Interviewer: A tryptophan, the largest of the aromatic residues, ends the chain of our target, a bacterial addiction module toxin of the HicA family. The binder is a nanobody, numbered sequentially rather than by an antibody scheme.

The target reads: MARLTEMTYLEVTRRLQIFGFRFYRQGKGSHELWVRDEDSVVIPVPNHRGKSIRKGTIRAIIREINVTVEEFMDSW

The starting nanobody reads: EVQLVESGGGLVQPGGSLRLSCAASGFELSSYLMSWVRQAPGKGLEWIGRITSGGNIFYNPSLKSLVTISRDNSKNTLYLQMNSLRAEDTATYYCARRGFIYHNGGSVTPSPGGYWGQGTTVTVSS

Backbone model:
């Protein structure tokens, strides 16, 4: 039932925090690196001020953090 | 209608073990991210671990050797097994549906839209 849509940076990063991620450091360009200390997974998160994060990027994040689309979208 | 009820707390000797239960009603446990947290007397909330709907389990690294989270979907019940308990493990233990935002160092804050149980108290004392 939950369908993946574009989301803002805040919507994505708040969900990442629920799944154990924290900001680690600024990467190149608009990308930030976020890390989950439990398993040391690092993911890049674009922060395009004023623009949503595209569906394809969010889908890649969901795959990297090993959750379902439903779980990720239901986090708020 | 959504309810979470923790049970299994009590007085235990140091070095002992306890299994806590969280019975869910009003929703299917396996469809949501579920968490265990605790609050020691006079302290803030501390994250213990969480289980995703897909069954992936994540623990606070400082507690990982002491705890195991499991669930029984047929009983709609979440469990927390605790071993080798010490006095500093004295706390009220809560289960939650999407209840927390994780912060550095294991602290948590309540998240919007989360549901909480009333807690079960564990006292570790000789």
């Amino acid at each position: 039932m939950a369908r993946l849509t574009e989301m803002t940076y805040l919507e994505v990063t708040r969900r990442l925090q629920i799944f154990g991620f924290r900001f680690y450091r600024q990467g190149k360009g608009s990308h930030e690196l976020w890390v989950r200390d439990e398993d040391s997974v690092v993911i890049p998160v674009p922060n395009h001020r004023g623009k949503s994060i595209r569906k394809g990027t969010i889908r890649a994040i969901i795959r990297e953090i090993n959750v379902t689309v439903e779980e990720f979208m239901d986090s708020w | 209608e959504v309810q979470l009820v923790e049970s299994g707390g009590g007085l235990v000797q140091p070095g002992g073990s306890l299994r806590l239960s969280c019975a869910a009603s009003g929703f299917e446990l396996s469809s949501y991210l579920m968490s265990w947290v605790r609050q020691a007397p006079g302290k803030g909330l501390e994250w213990i671990g969480r289980i995703t709907s897909g069954g992936n389990i994540f623990y606070n690294p400082s507690l990982k050797s002491l705890v195991t989270i499991s669930r029984d979907n047929s009983k709609n019940t979440l469990y927390l097994q605790m071993n080798s308990l010490r006095a500093e493990d004295t706390a009220t233990y809560y289960c939650a549906r999407r209840g927390f935002i994780y912060h550095n160092g294991g602290s948590v804050t309540p998240s919007p839209g989360g549901y909480w149980g009333q807690g079960t108290t564990v006292t570790v004392s000789s």

What kind of evidence are we discussing?

Designer: Every structure and binding effect here is computed, not measured.

Interviewer: Is p.Asn56Leu/p.Arg98Gly an improvement over the starting nanobody?

Designer: No, it's a predicted step backward. The binder's CDR2 loop trades an amide for a hydrophobic group, and CDR3 loses a positive charge. Neither design has a reliable placement on the target, so contacts cannot explain the difference.

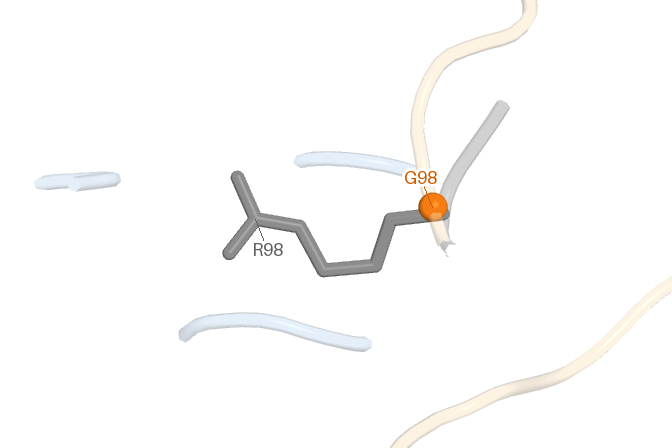
In this overlay of p.Arg98Gly, the old side chain is gray and the new residue orange, with no target residue, blue in other close-ups, near enough to draw. Dashes in these pictures mark polar contacts in a single prediction; the discussion ignores those that don't recur across predictions.

Interviewer: Weaker or stronger: the binder with p.Phe58Ile/p.Tyr102Phe?

Designer: Weaker, by prediction. CDR2 loses an aromatic ring, while the ring in CDR3 loses its hydrogen-bonding hydroxyl. What either group touches is uncertain.

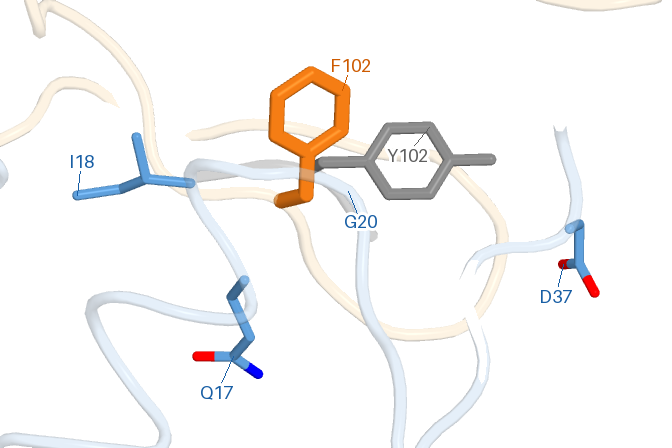
The binder's p.Tyr102Phe appears with target Gln17, Ile18, Gly20 and Asp37.

Interviewer: Does p.Arg50Thr/p.Thr52Asp reduce how well the binder holds on?

Designer: Yes, the modelled hold is reduced. Both substitutions make CDR2 more negative, which might suit this target poorly, though there is no dependable structure to confirm that.

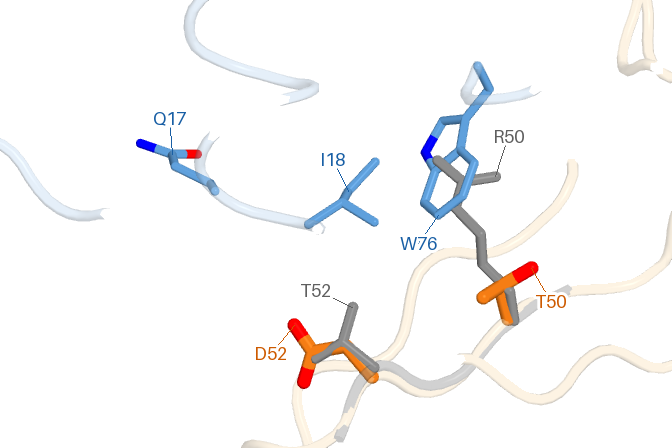
An overlay shows p.Arg50Thr/p.Thr52Asp with target Gln17, Ile18 and Trp76.

Interviewer: Does p.Arg50Tyr/p.Asn104Asp improve on the start?

Designer: No, computed binding slips. Again an arginine goes and an aspartate arrives, this time in CDR3. The complex is too uncertain to pin the loss on either.

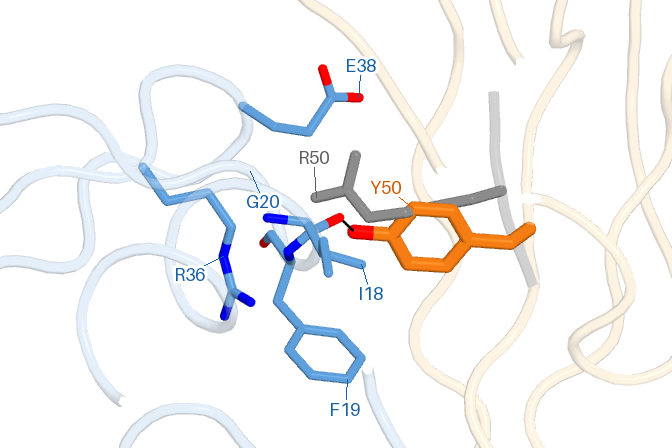
Target Ile18, Phe19, Arg36 and Glu38 are drawn around p.Arg50Tyr.

Interviewer: Weaker or stronger with p.Ser53Met/p.Arg98Ser?

Designer: Weaker, the prediction says. A small hydroxyl side chain in CDR2 becomes long and nonpolar, and a long, charged one in CDR3 becomes small. No trustworthy contacts account for the result.

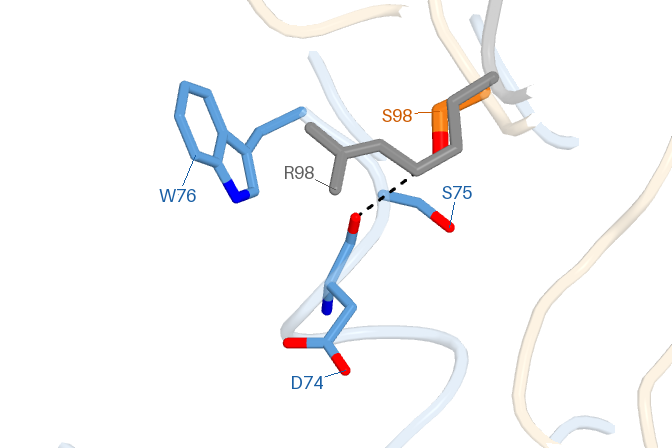
The binder's p.Arg98Ser is shown with target Asp74, Ser75 and Trp76.

Interviewer: Does p.Arg50Phe/p.Phe58Glu loosen the hold?

Designer: Yes, it is expected to loosen. CDR2 gains a ring at one position and loses one at another, while exchanging a positive charge for a negative one. Where this mutant sits remains unresolved.

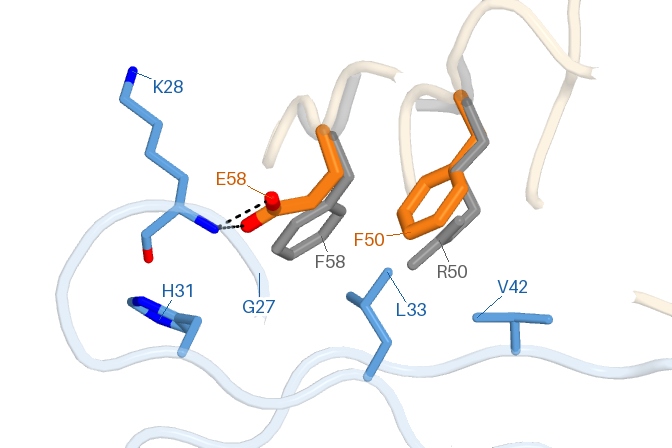
An overlay shows p.Arg50Phe/p.Phe58Glu with target Lys28, His31, Leu33 and Val42.

Interviewer: Is p.Arg50Val/p.Thr52Lys an improvement?

Designer: No, it's a step backward in predicted binding, and the start remains the best design so far. Net charge is preserved, so charge alone seems insufficient, although the binding geometry is still unsettled.

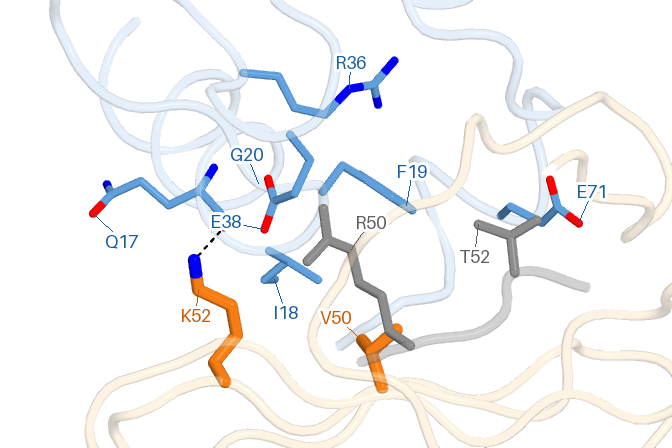
Target Phe19, Arg36, Glu38 and Glu71 are among the residues around p.Arg50Val/p.Thr52Lys.

Interviewer: Weaker or stronger: p.Tyr32Thr/p.Pro112Val?

Designer: Stronger by prediction, and both substitutions carry forward. The nanobody now has a credible placement. In CDR3, Val112 rests against the target's terminal Trp76, and their backbones share a hydrogen bond. In CDR1, Thr32 only grazes target Glu71. Replacing proline frees the backbone and supplies an amide hydrogen, which may help here, but neither substitution is tested alone.

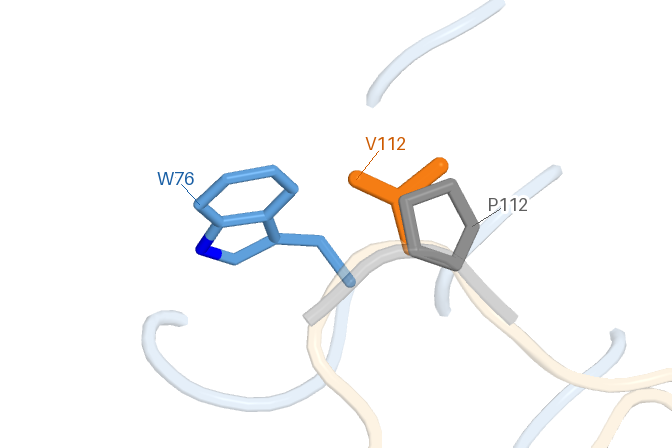
The binder's p.Pro112Val is drawn beside target Trp76.

Interviewer: Does p.Arg50Lys/p.Phe58His reduce that design's hold?

Designer: Yes, the computed hold falls sharply. In the best design so far, binder Arg50 forms a salt bridge with target Glu38 and a hydrogen bond to the backbone of target Phe19, despite the like charge of target Arg36 nearby. Binder Phe58 lies against that same Arg36 and Glu38. The mutant cannot be placed reliably. Lysine may fail to reach both partners as arginine's broad guanidinium group does, and histidine offers a smaller, more polar ring.

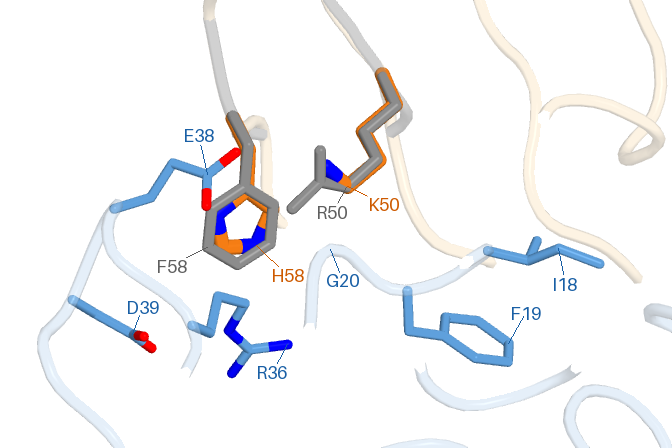
Laid onto the earlier pose, p.Arg50Lys/p.Phe58His appears with target Phe19, Arg36, Glu38 and Asp39.

Interviewer: Is p.Ser53Tyr/p.Asn104Tyr an improvement over the best design so far?

Designer: No, it's a large predicted setback, with no clear placement. Binder Ser53 hydrogen-bonds to target Glu71 through both backbone and side chain, whereas binder Asn104 merely brushes target Arg22 and Asp37. A bulky ring at 53 could disrupt that close fit, though the other tyrosine may contribute.

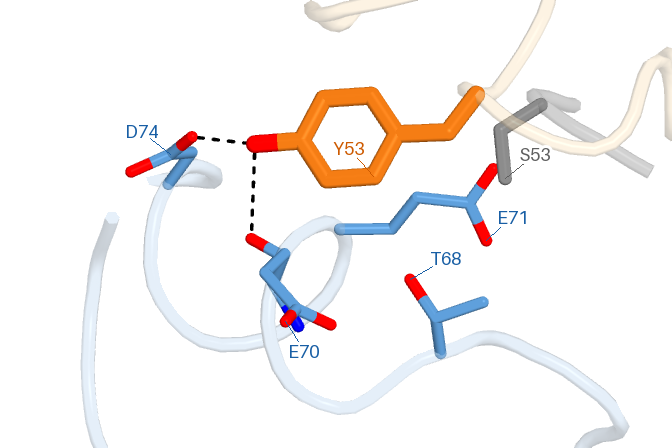
Target Thr68, Glu70, Glu71 and Asp74 surround p.Ser53Tyr.

Interviewer: Weaker or stronger with p.Thr32Tyr/p.Thr52Tyr?

Designer: Weaker, as modelled. Each binder threonine lightly touches target Glu71, and with two tyrosines the placement becomes doubtful. Crowding near that glutamate is possible, but the pair cannot show that either ring is unwelcome by itself.

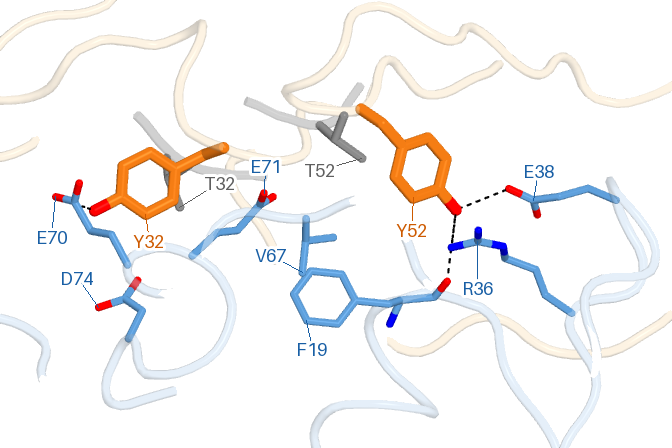
The pair p.Thr32Tyr/p.Thr52Tyr appears with target Phe19, Val67, Glu70, Glu71 and Asp74.

Interviewer: Does p.Asn56Phe/p.Phe58Ser weaken the hold?

Designer: Yes, the predicted hold is greatly reduced, and the docking turns uncertain. Binder Asn56 has only marginal contact with target Asn66, while binder Phe58 covers target Arg36 and Glu38. Serine probably cannot replace that surface, and a ring two positions away does not appear to compensate.

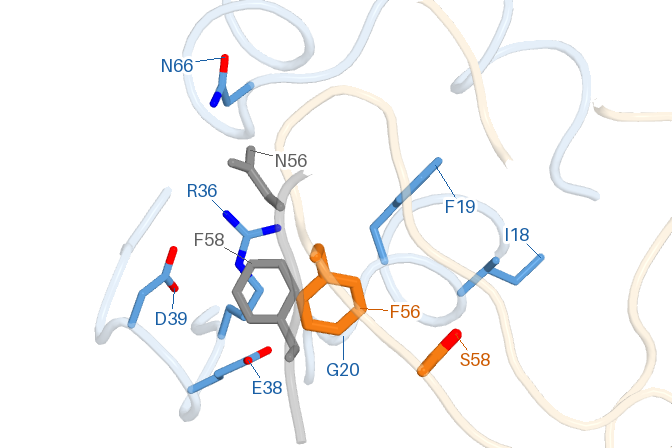
Target Arg36, Glu38, Asp39 and Asn66 are drawn with p.Asn56Phe/p.Phe58Ser.

Interviewer: Does p.Phe58Val/p.Tyr102Asn improve binding?

Designer: No, it's a long step backward in the computation, leaving no dependable contacts. Binder Tyr102 only skims target Gln17 and Gly20, so losing the ring against target Arg36 and Glu38 is the more visible cost. Valine is hydrophobic but lacks a flat face. Still, either loss could matter.

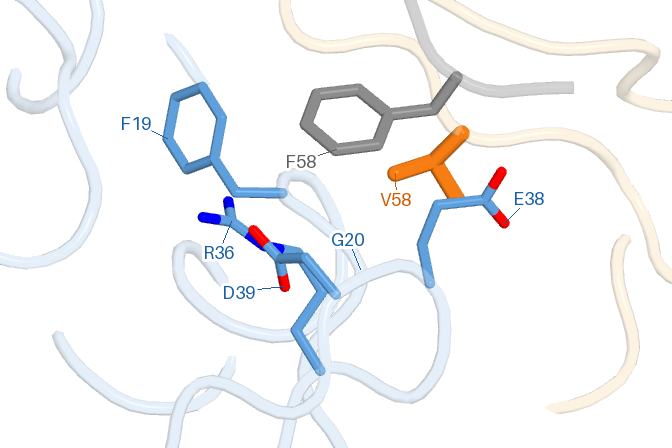
The binder's p.Phe58Val is shown with target Phe19, Arg36, Glu38 and Asp39.

Interviewer: Weaker or stronger: p.Ser31Thr/p.Leu33Asp?

Designer: Weaker by prediction, with an unsettled placement. In CDR1, Ser31 has no consistent partner, but Leu33 nestles against target Ile18 and Phe19 while its backbone hydrogen-bonds to target Glu71. Aspartate would put a charge against a hydrophobic patch and near another acid, a plausible penalty.

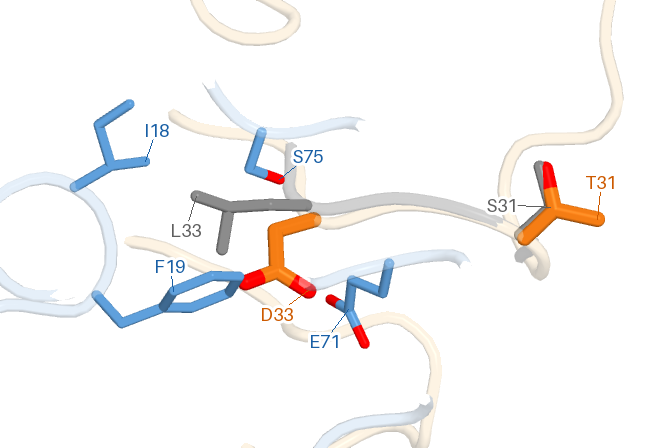
Laid onto the earlier pose, p.Ser31Thr/p.Leu33Asp appears with target Ile18, Phe19, Glu71 and Ser75.

Interviewer: Does p.Arg50Glu/p.Arg98His reduce the hold?

Designer: Yes, the modelled hold drops steeply, and no reliable complex emerges. Glutamate at binder position 50 would presumably repel target Glu38, the former salt-bridge partner. Binder Arg98, which leans on target Asp74 and hydrogen-bonds to its backbone, goes too, so the costs cannot be separated.

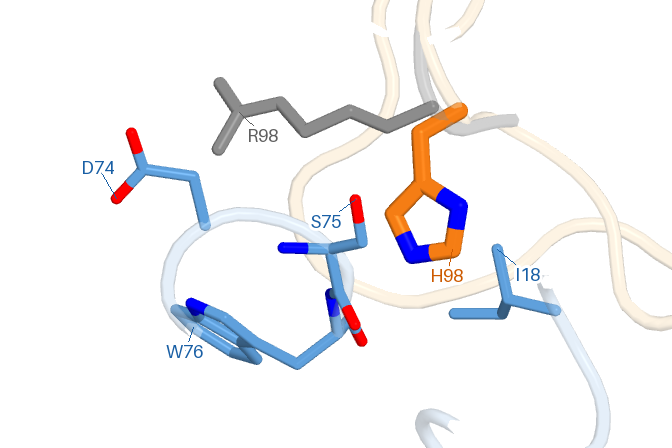
Laid onto the earlier pose, p.Arg98His appears with target Ile18, Asp74, Ser75 and Trp76.

Interviewer: Is p.Gly54Lys/p.Arg98Gly an improvement over the best design so far?

Designer: Yes, a large predicted improvement, and both substitutions are kept. In CDR2, Gly54 has no lasting contact, whereas Lys54 hydrogen-bonds to target Asn66 and lies along both it and target Val67. Lysine's long hydrocarbon stem and polar tip seem suited to that mixed surface. Binder Thr52 also gains packing against Val67.

Gly98 gives up the arginine's contacts with target Asp74, so those look dispensable here. Glycine may let CDR3 relax, but it also appears in the weaker p.Asn56Leu/p.Arg98Gly mutant, and its share of the gain is unknown.

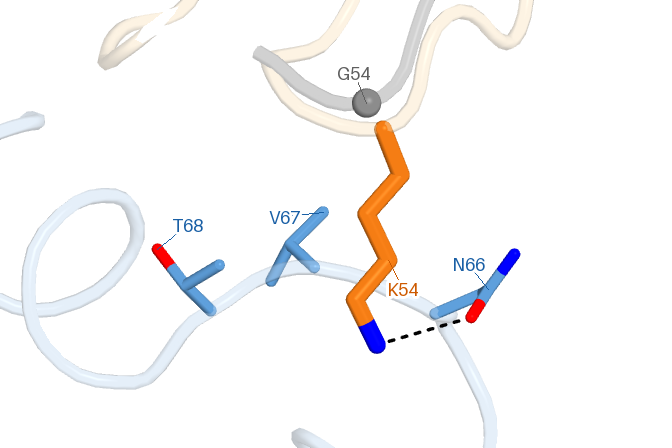
Target Asn66, Val67 and Thr68 are drawn around p.Gly54Lys.

Interviewer: Weaker or stronger with p.Phe100Tyr/p.Tyr102Lys?

Designer: Much weaker, as computed, with no convincing placement. In CDR3, Phe100 just reaches target Gln17 and Ile18, and Tyr102 now sits against target Gly20. Glycine leaves backbone exposed for a ring to cover, which lysine may do poorly. The added hydroxyl at 100 could also cost something.

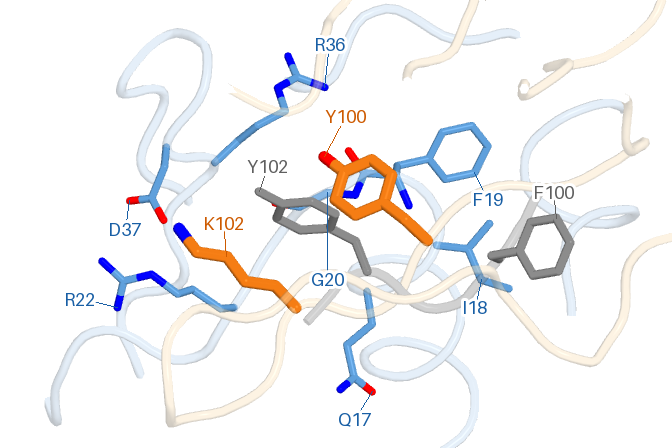
Laid onto the earlier pose, p.Phe100Tyr/p.Tyr102Lys appears with target Gln17, Ile18, Gly20 and Arg22.

Interviewer: Does p.Thr32Tyr/p.Val112Pro reduce the hold?

Designer: No, the predicted hold becomes firmer, and both substitutions stay. Where binder Thr32 hardly meets target Glu71, Tyr32 hydrogen-bonds to target Glu70 and packs against it and target Asp74. Binder Pro112 still rests on target Trp76, though it loses valine's backbone hydrogen bond there and its contact with target Arg14. Binder Arg97 gains a salt bridge with target Asp74.

This reverses an earlier favorable pair, which suggests that the value of these residues depends on what occupies binder positions 54 and 98.

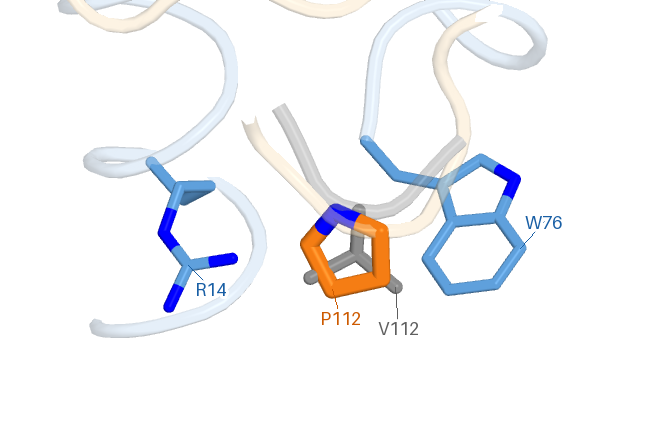
The binder's p.Val112Pro is shown with target Arg14 and Trp76.

Interviewer: Which design is best overall?

Designer: That last mutant, which is predicted to bind far better than the start and has a confidently modelled interface. It differs from the start only by p.Gly54Lys/p.Arg98Gly.

Its sequence is: EVQLVESGGGLVQPGGSLRLSCAASGFELSSYLMSWVRQAPGKGLEWIGRITSKGNIFYNPSLKSLVTISRDNSKNTLYLQMNSLRAEDTATYYCARGGFIYHNGGSVTPSPGGYWGQGTTVTVSS

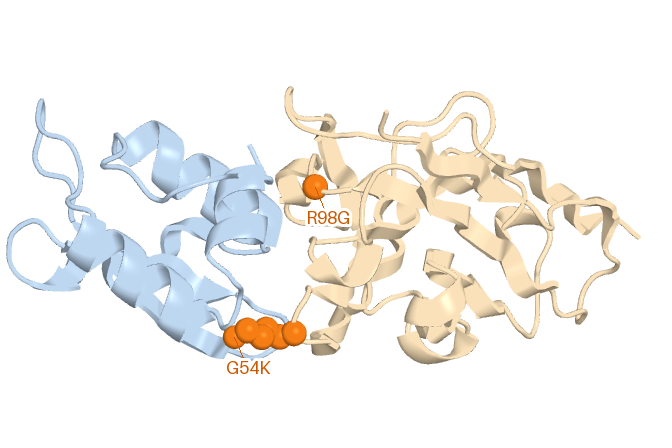
The whole final complex shows the target in pale blue and the binder in pale orange, with side chains that differ from the start as orange spheres.

Interviewer: What does this target want from a binder?

Designer: Around the target's Ile18 and Phe19, the predictions favor a hydrophobic binder Leu33 and an aromatic Tyr102, whose backbone pairs with that of target Gln17. Beside it, binder Ile101 covers target Arg14 and Gln17. At target Glu38, they favor a salt bridge from binder Arg50, flanked by the rings of Phe58 and framework Trp47.

Along the target's acidic helix, they favor hydrogen-bond donors and positive charge: binder Tyr32 for Glu70, a small Ser53 for Glu71, and Arg97 for Asp74. Binder Lys54, in company with Gly98, extends the interface across target Asn66 and Val67. The target's Trp76 takes packing from binder Pro112 and hydrogen bonds to its backbone from binder Ser111 and Gly113.

On the binder, the predictions argue against replacing Arg50, Phe58 or Tyr102, putting an acid at 33, or adding bulk or charge at 52 or bulk at 53. Each warning comes from paired substitutions, so it is firmest where different pairs agree, as they do for arginine at 50 and phenylalanine at 58.